# A minibinder at the surface of a Chlamydiaceae methyltransferase

We begin with a 78-residue minibinder that lays two helices against its target, a putative tRNA (cytidine(34)-2'-O)-methyltransferase from Chlamydiaceae.

Here is the target: MRVVLHCPDIPQNTGNIGRTCVALGAELILVRPLGFSLADKFVKRAGMDYWDKLQLTVVDSIEEALHDVPEDQIFCLSTKGSASYTEFSLPSSGTYVFGSESKGLPKEILKKYYKNCLRIPMQQDIRSLNLATSVGIVLYEVVRQKTVALQKNPTV

And here is the starting design: GPRRTISMGSLRELFRRFAEAFDNSDDGDNPDIPELVEAFILAFQRAKKAVPNGNVNVDSGSLAAILRRVEAYLEAHQ

In silico complex, binder last:
Amino acid sequence: MRVVLHCPDIPQNTGNIGRTCVALGAELILVRPLGFSLADKFVKRAGMDYWDKLQLTVVDSIEEALHDVPEDQIFCLSTKGSASYTEFSLPSSGTYVFGSESKGLPKEILKKYYKNCLRIPMQQDIRSLNLATSVGIVLYEVVRQKTVALQKNPTV
Amino acid sequence: GPRRTISMGSLRELFRRFAEAFDNSDDGDNPDIPELVEAFILAFQRAKKAVPNGNVNVDSGSLAAILRRVEAYLEAHQ
């Protein structure tokens, strides 16, 4: 699993997402500009065990983050997604792309990957979910689908 | 001359000492020190990816400059 955060603004969300990535062995890719320093106490607070286990890369563009990733392995989260995240096959090797807290993902990125644009269903009057919460929901659906697949194909 | 290296174990310990010294200081408001913290985090991540349990070359490049600054910081905050 790879998580791409496009221009994240809020250090607490990135810190929490980093912890989720460590828990799942996922790679975290941050696309500049960041709205915070990696020295920010809400990002850095996890200590040395966290930083040793975290697989972090920082890049200067979304194109750089996705350079060698097959298009069918790229999934974007948007409130304007075509279907619920549970309706997609979400591979463990997939790359899961999330927008900034303030602006979401650029329209050109959503158009390019429109076939794999996920939505988290919400009640009508709710604007959006916290970024870290959204990442957690999507990544643990990936885990759930992997668990179901392993149960259907046990080693004989 | 001999090539200078640091083991990943020593680099992890240096990172731990630096992070602790920074957390116990008032240097969070000094932009040069948070910049150094970020630079070290990124250098540590690159080294870990390249040689997770080996030795890292520090004779040239950004890692050498970062380590000199980190060692100076630790000396000043004994």
């Amino acid at each position: 699993m790879r998580v791409v955060l496009h221009c994240p603004d809020i250090p607490q969300n990135t810190g929490n997402i980093g912890r989720t990535c460590v828990a799942l062995g996922a790679e975290l890719i941050l696309v500049r500009p960041l709205g915070f320093s990696l020295a920010d106490k809400f990002v850095k607070r996890a200590g040395m065990d966290y930083w040793d286990k975290l697989q972090l890369t920082v890049v200067d563009s979304i194109e750089e983050a996705l350079h060698d990733v097959p298009e069918d392995q790229i999934f974007c989260l948007s409130t304007k997604g075509s279907a619920s995240y549970t309706e997609f096959s979400l591979p463990s090797s997939g790359t899961y792309v999330f927008g900034s807290e303030s602006k979401g993902l650029p329209k050109e990125i959503l158009k390019k990957y429109y076939k794999n644009c996920l939505r988290i269903p919400m009640q009508q009057d709710i604007r959006s979910l916290n970024l870290a919460t959204s990442v957690g929901i999507v990544l643990y659906e990936v885990v759930r689908q992997k668990t179901v697949a392993l149960q259907k194909n046990p080693t004989v | 001359g001999p090539r200078r290296t640091i083991s990943m174990g020593s680099l992890r310990e240096l990172f731990r000492r630096f992070a602790e010294a920074f957390d116990n200081s008032d240097d969070g408001d000094n932009p040069d020190i948070p910049e150094l913290v970020e630079a070290f985090i990124l250098a540590f991540q690159r080294a870990k990816k390249a040689v997770p349990n080996g030795n890292v070359n520090v004779d040239s490049g950004s890692l050498a400059a970062i380590l000199r600054r980190v060692e100076a910081y630790l000396e000043a905050h004994q």

From the binder's first helix, Arg12, Phe15 and Arg16 gather around target Met48, while Phe22 and Asp23 meet target Lys44. The second helix runs past target Leu38 and Trp51 and hydrogen-bonds to the backbone between Trp51 and Leu56.

Every structure and binding outcome here is computed, and none is measured. We compare each mutant with the template, meaning the best design so far.

## Around target Trp51

Our first mutant is p.Pro34Thr/p.Ile41Asp, in the binder's second helix. Pro34 grazes target Ser37 and Ala39, and Ile41 rests against target Leu38 and Trp51. Predicted binding is far weaker, so we keep the starting design. The model finds no reliable placement for the mutant. Burying a charge against hydrophobic side chains is the likely problem, though we cannot separate the two mutations.

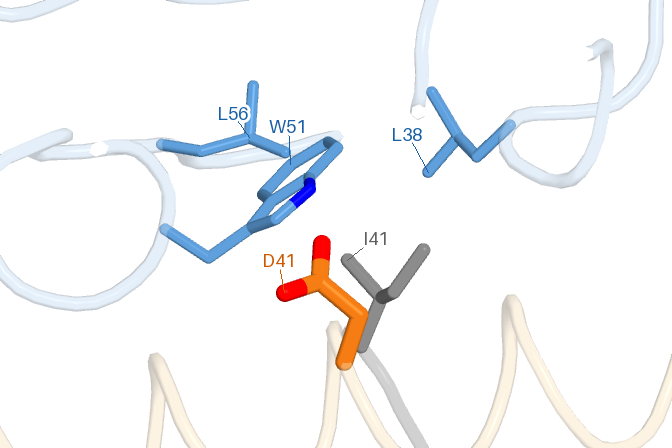
The p.Ile41Asp mutation is laid onto the template's pose, with the old side chain gray, the new one orange, and target Leu38, Trp51 and Leu56 blue. Here and below, any dashes link polar atoms that lie close in one sampled model; a bond that most other predictions lack is treated as absent in the text.

Next comes p.Phe15Tyr/p.Lys48Thr. Binder Phe15 touches target Met48 and Trp51, while binder Lys48, on the second helix, hydrogen-bonds to the backbone of target Trp51, Asp52 and Leu54. This pair is much less likely to bind, by the model, and we drop it. No clear pose emerges. Threonine may be too short to reach that backbone, or the tyrosine hydroxyl may sit badly in a nonpolar spot.

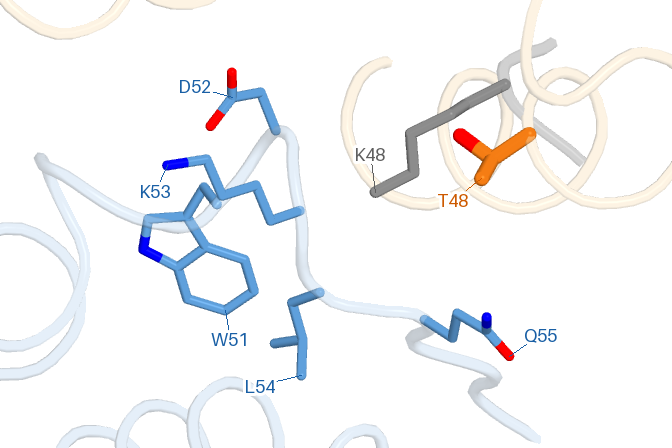
Binder p.Lys48Thr appears beside the target stretch from Trp51 to Gln55.

With p.Phe44Trp, we enlarge a second-helix ring that lies against target Met48 and Asp52. The mutation is expected to hurt, and the template stands. Tryptophan keeps both contacts and adds a hydrogen bond to the backbone of target Trp51, so the contacts alone do not explain the loss. Perhaps the larger ring fits awkwardly.

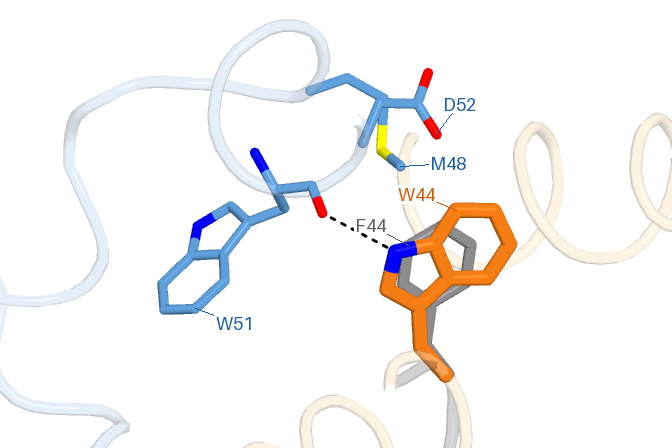
Binder p.Phe44Trp is shown with target Met48, Trp51 and Asp52.

What about p.Phe44Arg, at that same contact with target Met48 and Asp52? Predicted affinity is much lower, and we set it aside. The model cannot dock it convincingly. Although arginine could in principle pair with the aspartate, this position seems to need aromatic packing.

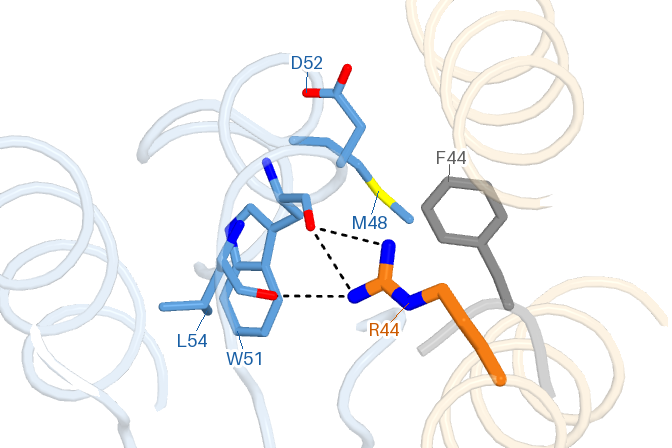
Binder p.Phe44Arg is drawn with target Met48, Trp51, Asp52 and Leu54.

## The second helix and the target's loops

Now take p.Val37Met, where the binder's valine touches target Ala39. Predicted binding is stronger, and this becomes the template. Methionine keeps that contact and also reaches target Lys44, while binder Phe44 picks up target Trp51. The longer, flexible side chain probably covers surface that valine cannot reach.

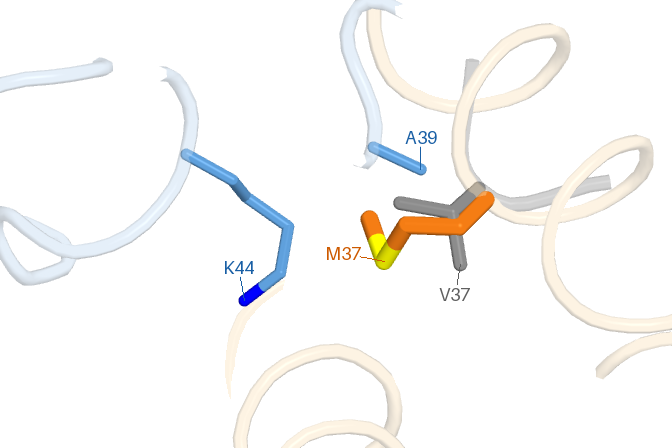
Binder p.Val37Met is shown with target Ala39 and Lys44.

One position along is p.Glu38Phe. The binder's glutamate hydrogen-bonds to target Ser37 and the backbone of target Leu38, and also leans on that leucine. By the model, binding is far less likely, so glutamate stays. There is no trustworthy pose to inspect, but a phenyl ring cannot make those hydrogen bonds, which plausibly accounts for the loss.

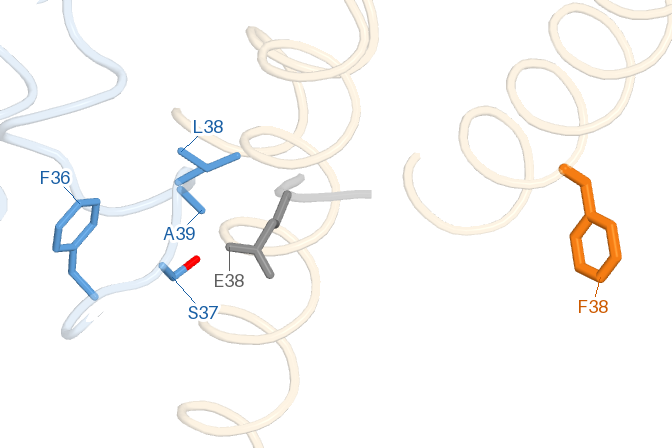
Binder p.Glu38Phe is laid onto the template's pose beside target Phe36, Ser37, Leu38 and Ala39.

In p.Gln45Met/p.Lys48Glu, both original residues hydrogen-bond to the target's backbone, Gln45 at Trp51 and Leu56, and Lys48 at Trp51, Asp52 and Leu54. The pair is expected to hurt badly and is left behind. The binder no longer takes a definite position. Backbone carbonyls need hydrogen-bond donors, and neither new side chain offers one, so either mutation could be responsible.

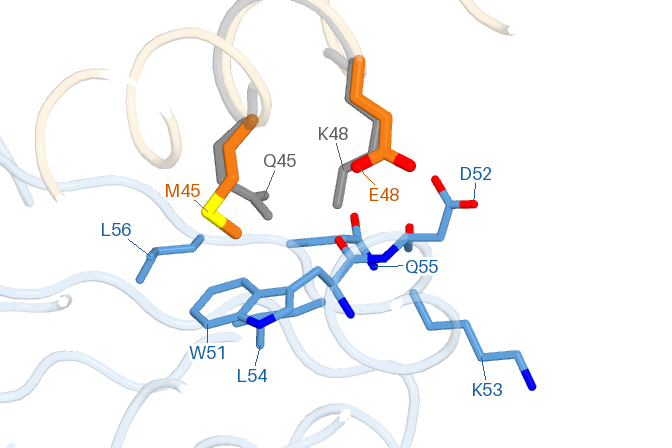
Binder p.Gln45Met/p.Lys48Glu is overlaid on the template's pose along target Trp51 to Leu56.

## Around target Met48 and Lys44

Back on the first helix, p.Arg16Gln replaces an arginine that lies against target Met48. Predicted affinity is about the same, and the template keeps arginine. Glutamine touches the same methionine, suggesting that this contact does not need a positive charge.

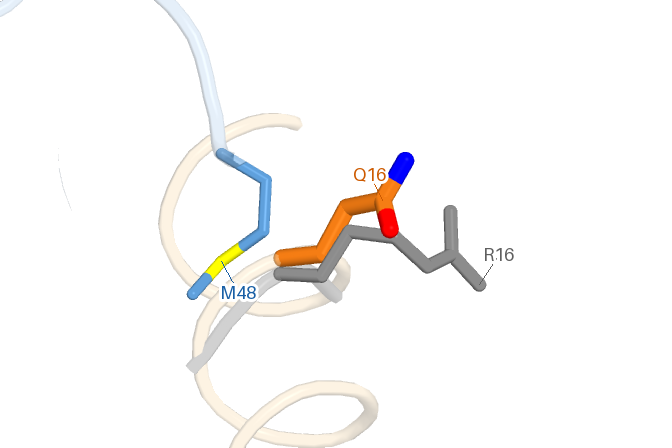
Binder p.Arg16Gln appears next to target Met48.

Consider p.Phe44Tyr, at a binder ring that now contacts target Met48 and Trp51. This mutation is expected to help, and it joins Met37 in the template. Tyrosine preserves the packing and hydrogen-bonds to target Asp52. It seems to offer what tryptophan and arginine do not, a ring of the original size with a well-placed polar tip.

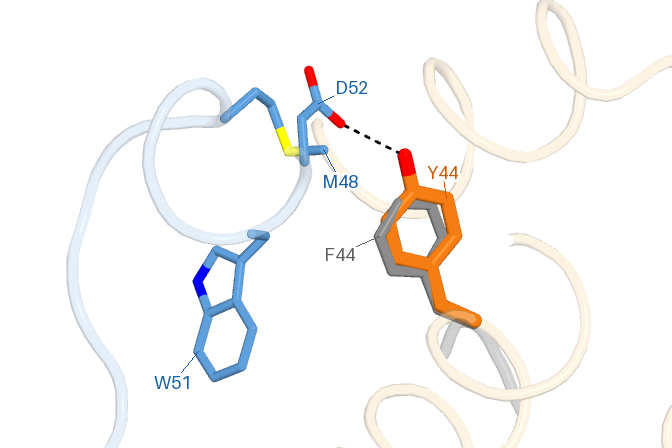
Binder p.Phe44Tyr is shown with target Met48, Trp51 and Asp52.

With p.Phe22Leu, we change a first-helix ring that covers target Ala39 and Lys44. Predicted binding is much weaker, so phenylalanine remains. Leucine makes no lasting contact with the target, and the backbone of binder Ala19 loses its hydrogen bond to target Lys44. The ring may both fill the gap and hold that lysine in position.

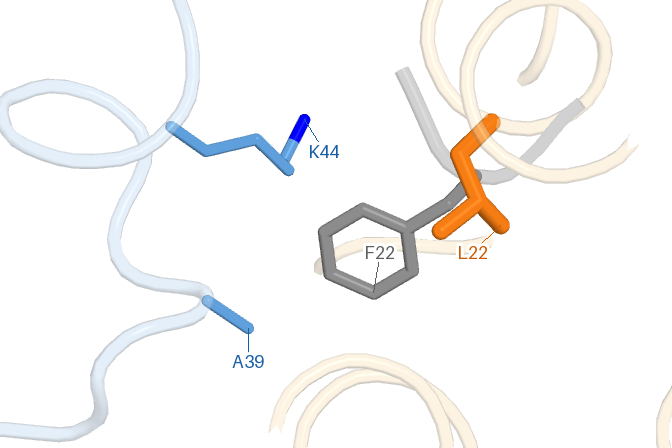
Binder p.Phe22Leu is drawn beside target Ala39 and Lys44.

Then there is p.Phe15His, at the binder ring nestled against target Met48 and Trp51. The model makes this mutant far less likely to bind, and we discard it. Its placement on the target is uncertain. Histidine is smaller and more polar, probably a poor match for these hydrophobic neighbours.

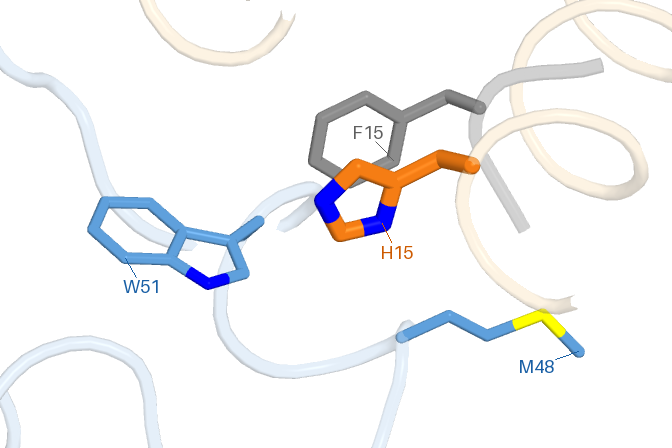
Binder p.Phe15His appears with target Met48 and Trp51.

## Beside target Leu38

In p.Ile41Phe, we revisit the binder isoleucine that contacts target Leu38 and Trp51. Predicted affinity is far lower, and isoleucine stays. The model settles on no dependable complex. Phenylalanine is hydrophobic too, so I would suspect its size and shape in a snug space.

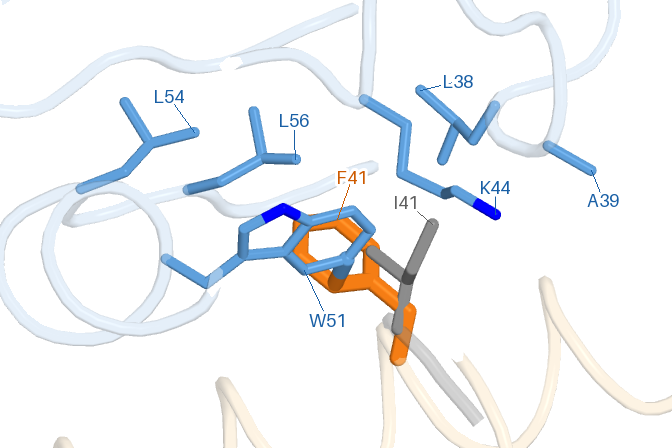
Binder p.Ile41Phe is shown among target residues including Leu38, Trp51, Leu54 and Leu56.

On the same helix we have p.Pro34Gln/p.Leu42Val. Pro34 brushes target Ser37 and Ala39, and Leu42 sits against target Leu38 and Val58. Predicted affinity is higher, and both mutations enter the template. Gln34 stays in light contact with the same residues, Val42 only skims target Arg32, Leu38 and Val58, and binder Glu38 gains packing against target Ser37. The helix may settle a little differently, but we cannot credit either mutation alone.

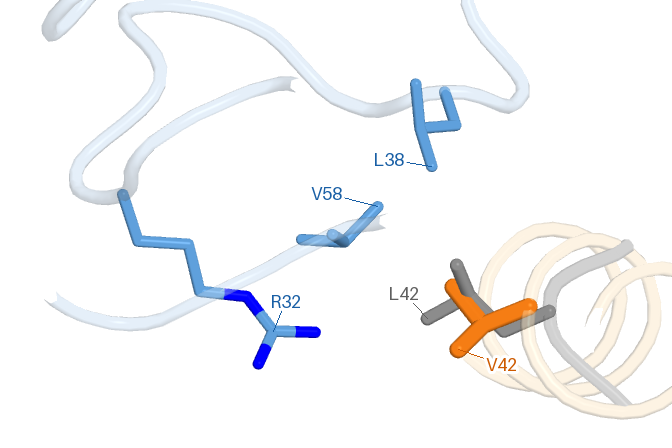
Binder p.Leu42Val is drawn with target Arg32, Leu38 and Val58.

## Along the target from Ser37 to Met48

Our next mutant is p.Ala19Gln, on the first helix, where the alanine's backbone hydrogen-bonds to target Lys44. Predicted binding is weaker, so we keep alanine. Yet glutamine hydrogen-bonds to target Lys44, Trp51 and the backbone of Gly47, and presses against target Lys44 and Ala46. These contacts do not explain the result. Confining a flexible, polar side chain may cost more than they return.

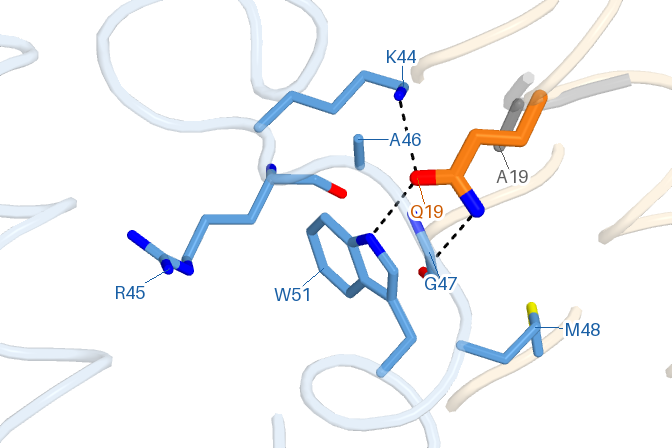
Binder p.Ala19Gln appears with target Lys44 through Met48, and Trp51.

With p.Gln34Val, we replace a binder glutamine that only just reaches target Ser37 and Ala39. Predicted binding is essentially unchanged, and Gln34 stays. Valine makes the same glancing contact. Glutamine itself thus seems unimportant to the earlier gain, which could come from removing proline, from Val42, or from both.

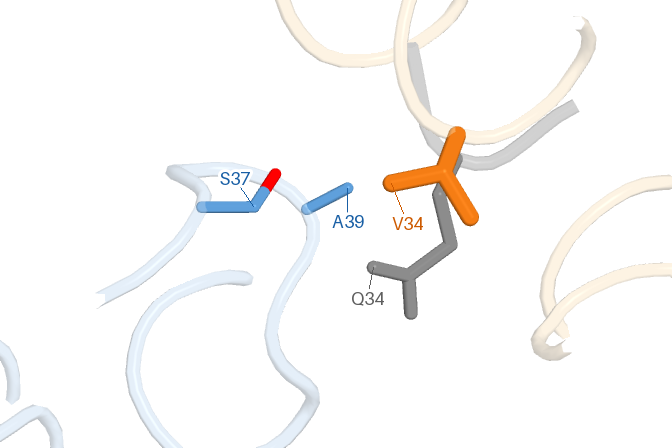
Binder p.Gln34Val is shown near target Ser37 and Ala39.

Now p.Arg16Trp, where the binder's arginine rests on target Met48. This is expected to hurt a great deal, and the template holds. Tryptophan still touches the methionine, but the hydrogen bond from binder Ala19's backbone to target Lys44 disappears. Since glutamine is tolerated here, rigid bulk is a likelier cause than lost charge.

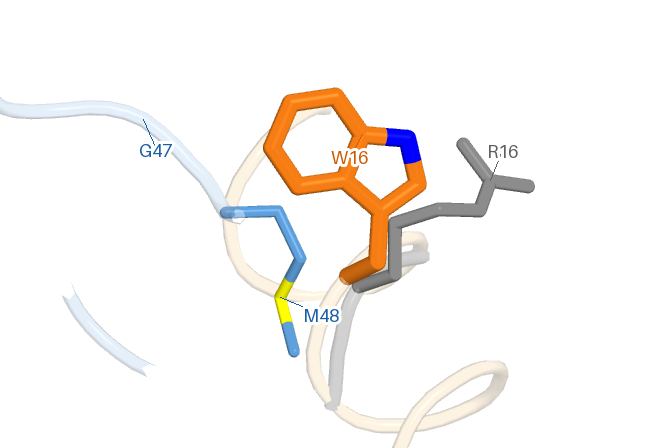
Binder p.Arg16Trp is drawn with target Gly47 and Met48.

## The whole interface

The best design carries p.Pro34Gln/p.Val37Met/p.Leu42Val/p.Phe44Tyr. Its predicted binding is far stronger than that of the starting design, and the model places its interface with confidence.

Here is its sequence: GPRRTISMGSLRELFRRFAEAFDNSDDGDNPDIQELMEAFIVAYQRAKKAVPNGNVNVDSGSLAAILRRVEAYLEAHQ

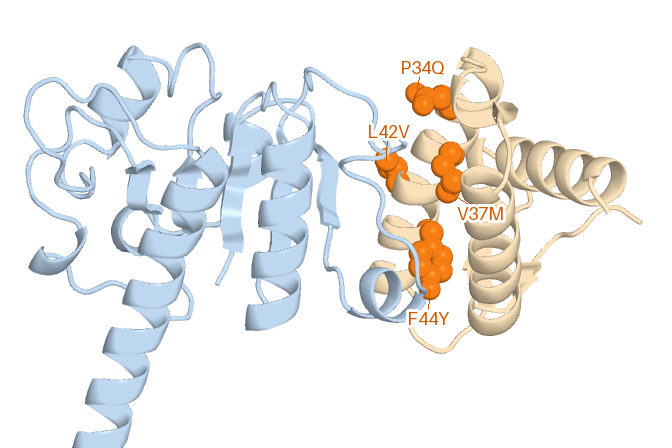
The final complex shows the target in pale blue and the binder in pale orange, with side chains that differ from the start as orange spheres.

So what does this target want? The predictions favor a closely fitted hydrophobic centre, with binder Phe15 and Ile41 against the patch formed by target Leu38, Met48 and Trp51. They favor tyrosine at binder position 44, packing against target Met48 and hydrogen-bonding to Asp52, and the reach of binder Phe22 and Met37 over target Ala39 and Lys44.

Around that centre, the favored design keeps binder Glu38, Gln45 and Lys48 as hydrogen-bond partners for the target's backbone, though the latter two are changed only in double mutants. Salt bridges from binder Arg12 to target Asp52 and from binder Asp23 to target Lys44 remain, but go untested. Binder position 34 accepts glutamine or valine alongside Val42, and position 16 accepts arginine or glutamine.

The predictions argue against polar replacements in the hydrophobic centre, large rings at binder positions 16, 38 and 41, tryptophan or arginine at 44, and a smaller side chain at 22. They also prefer alanine to glutamine at 19, a reminder that extra contacts need not make a better fit.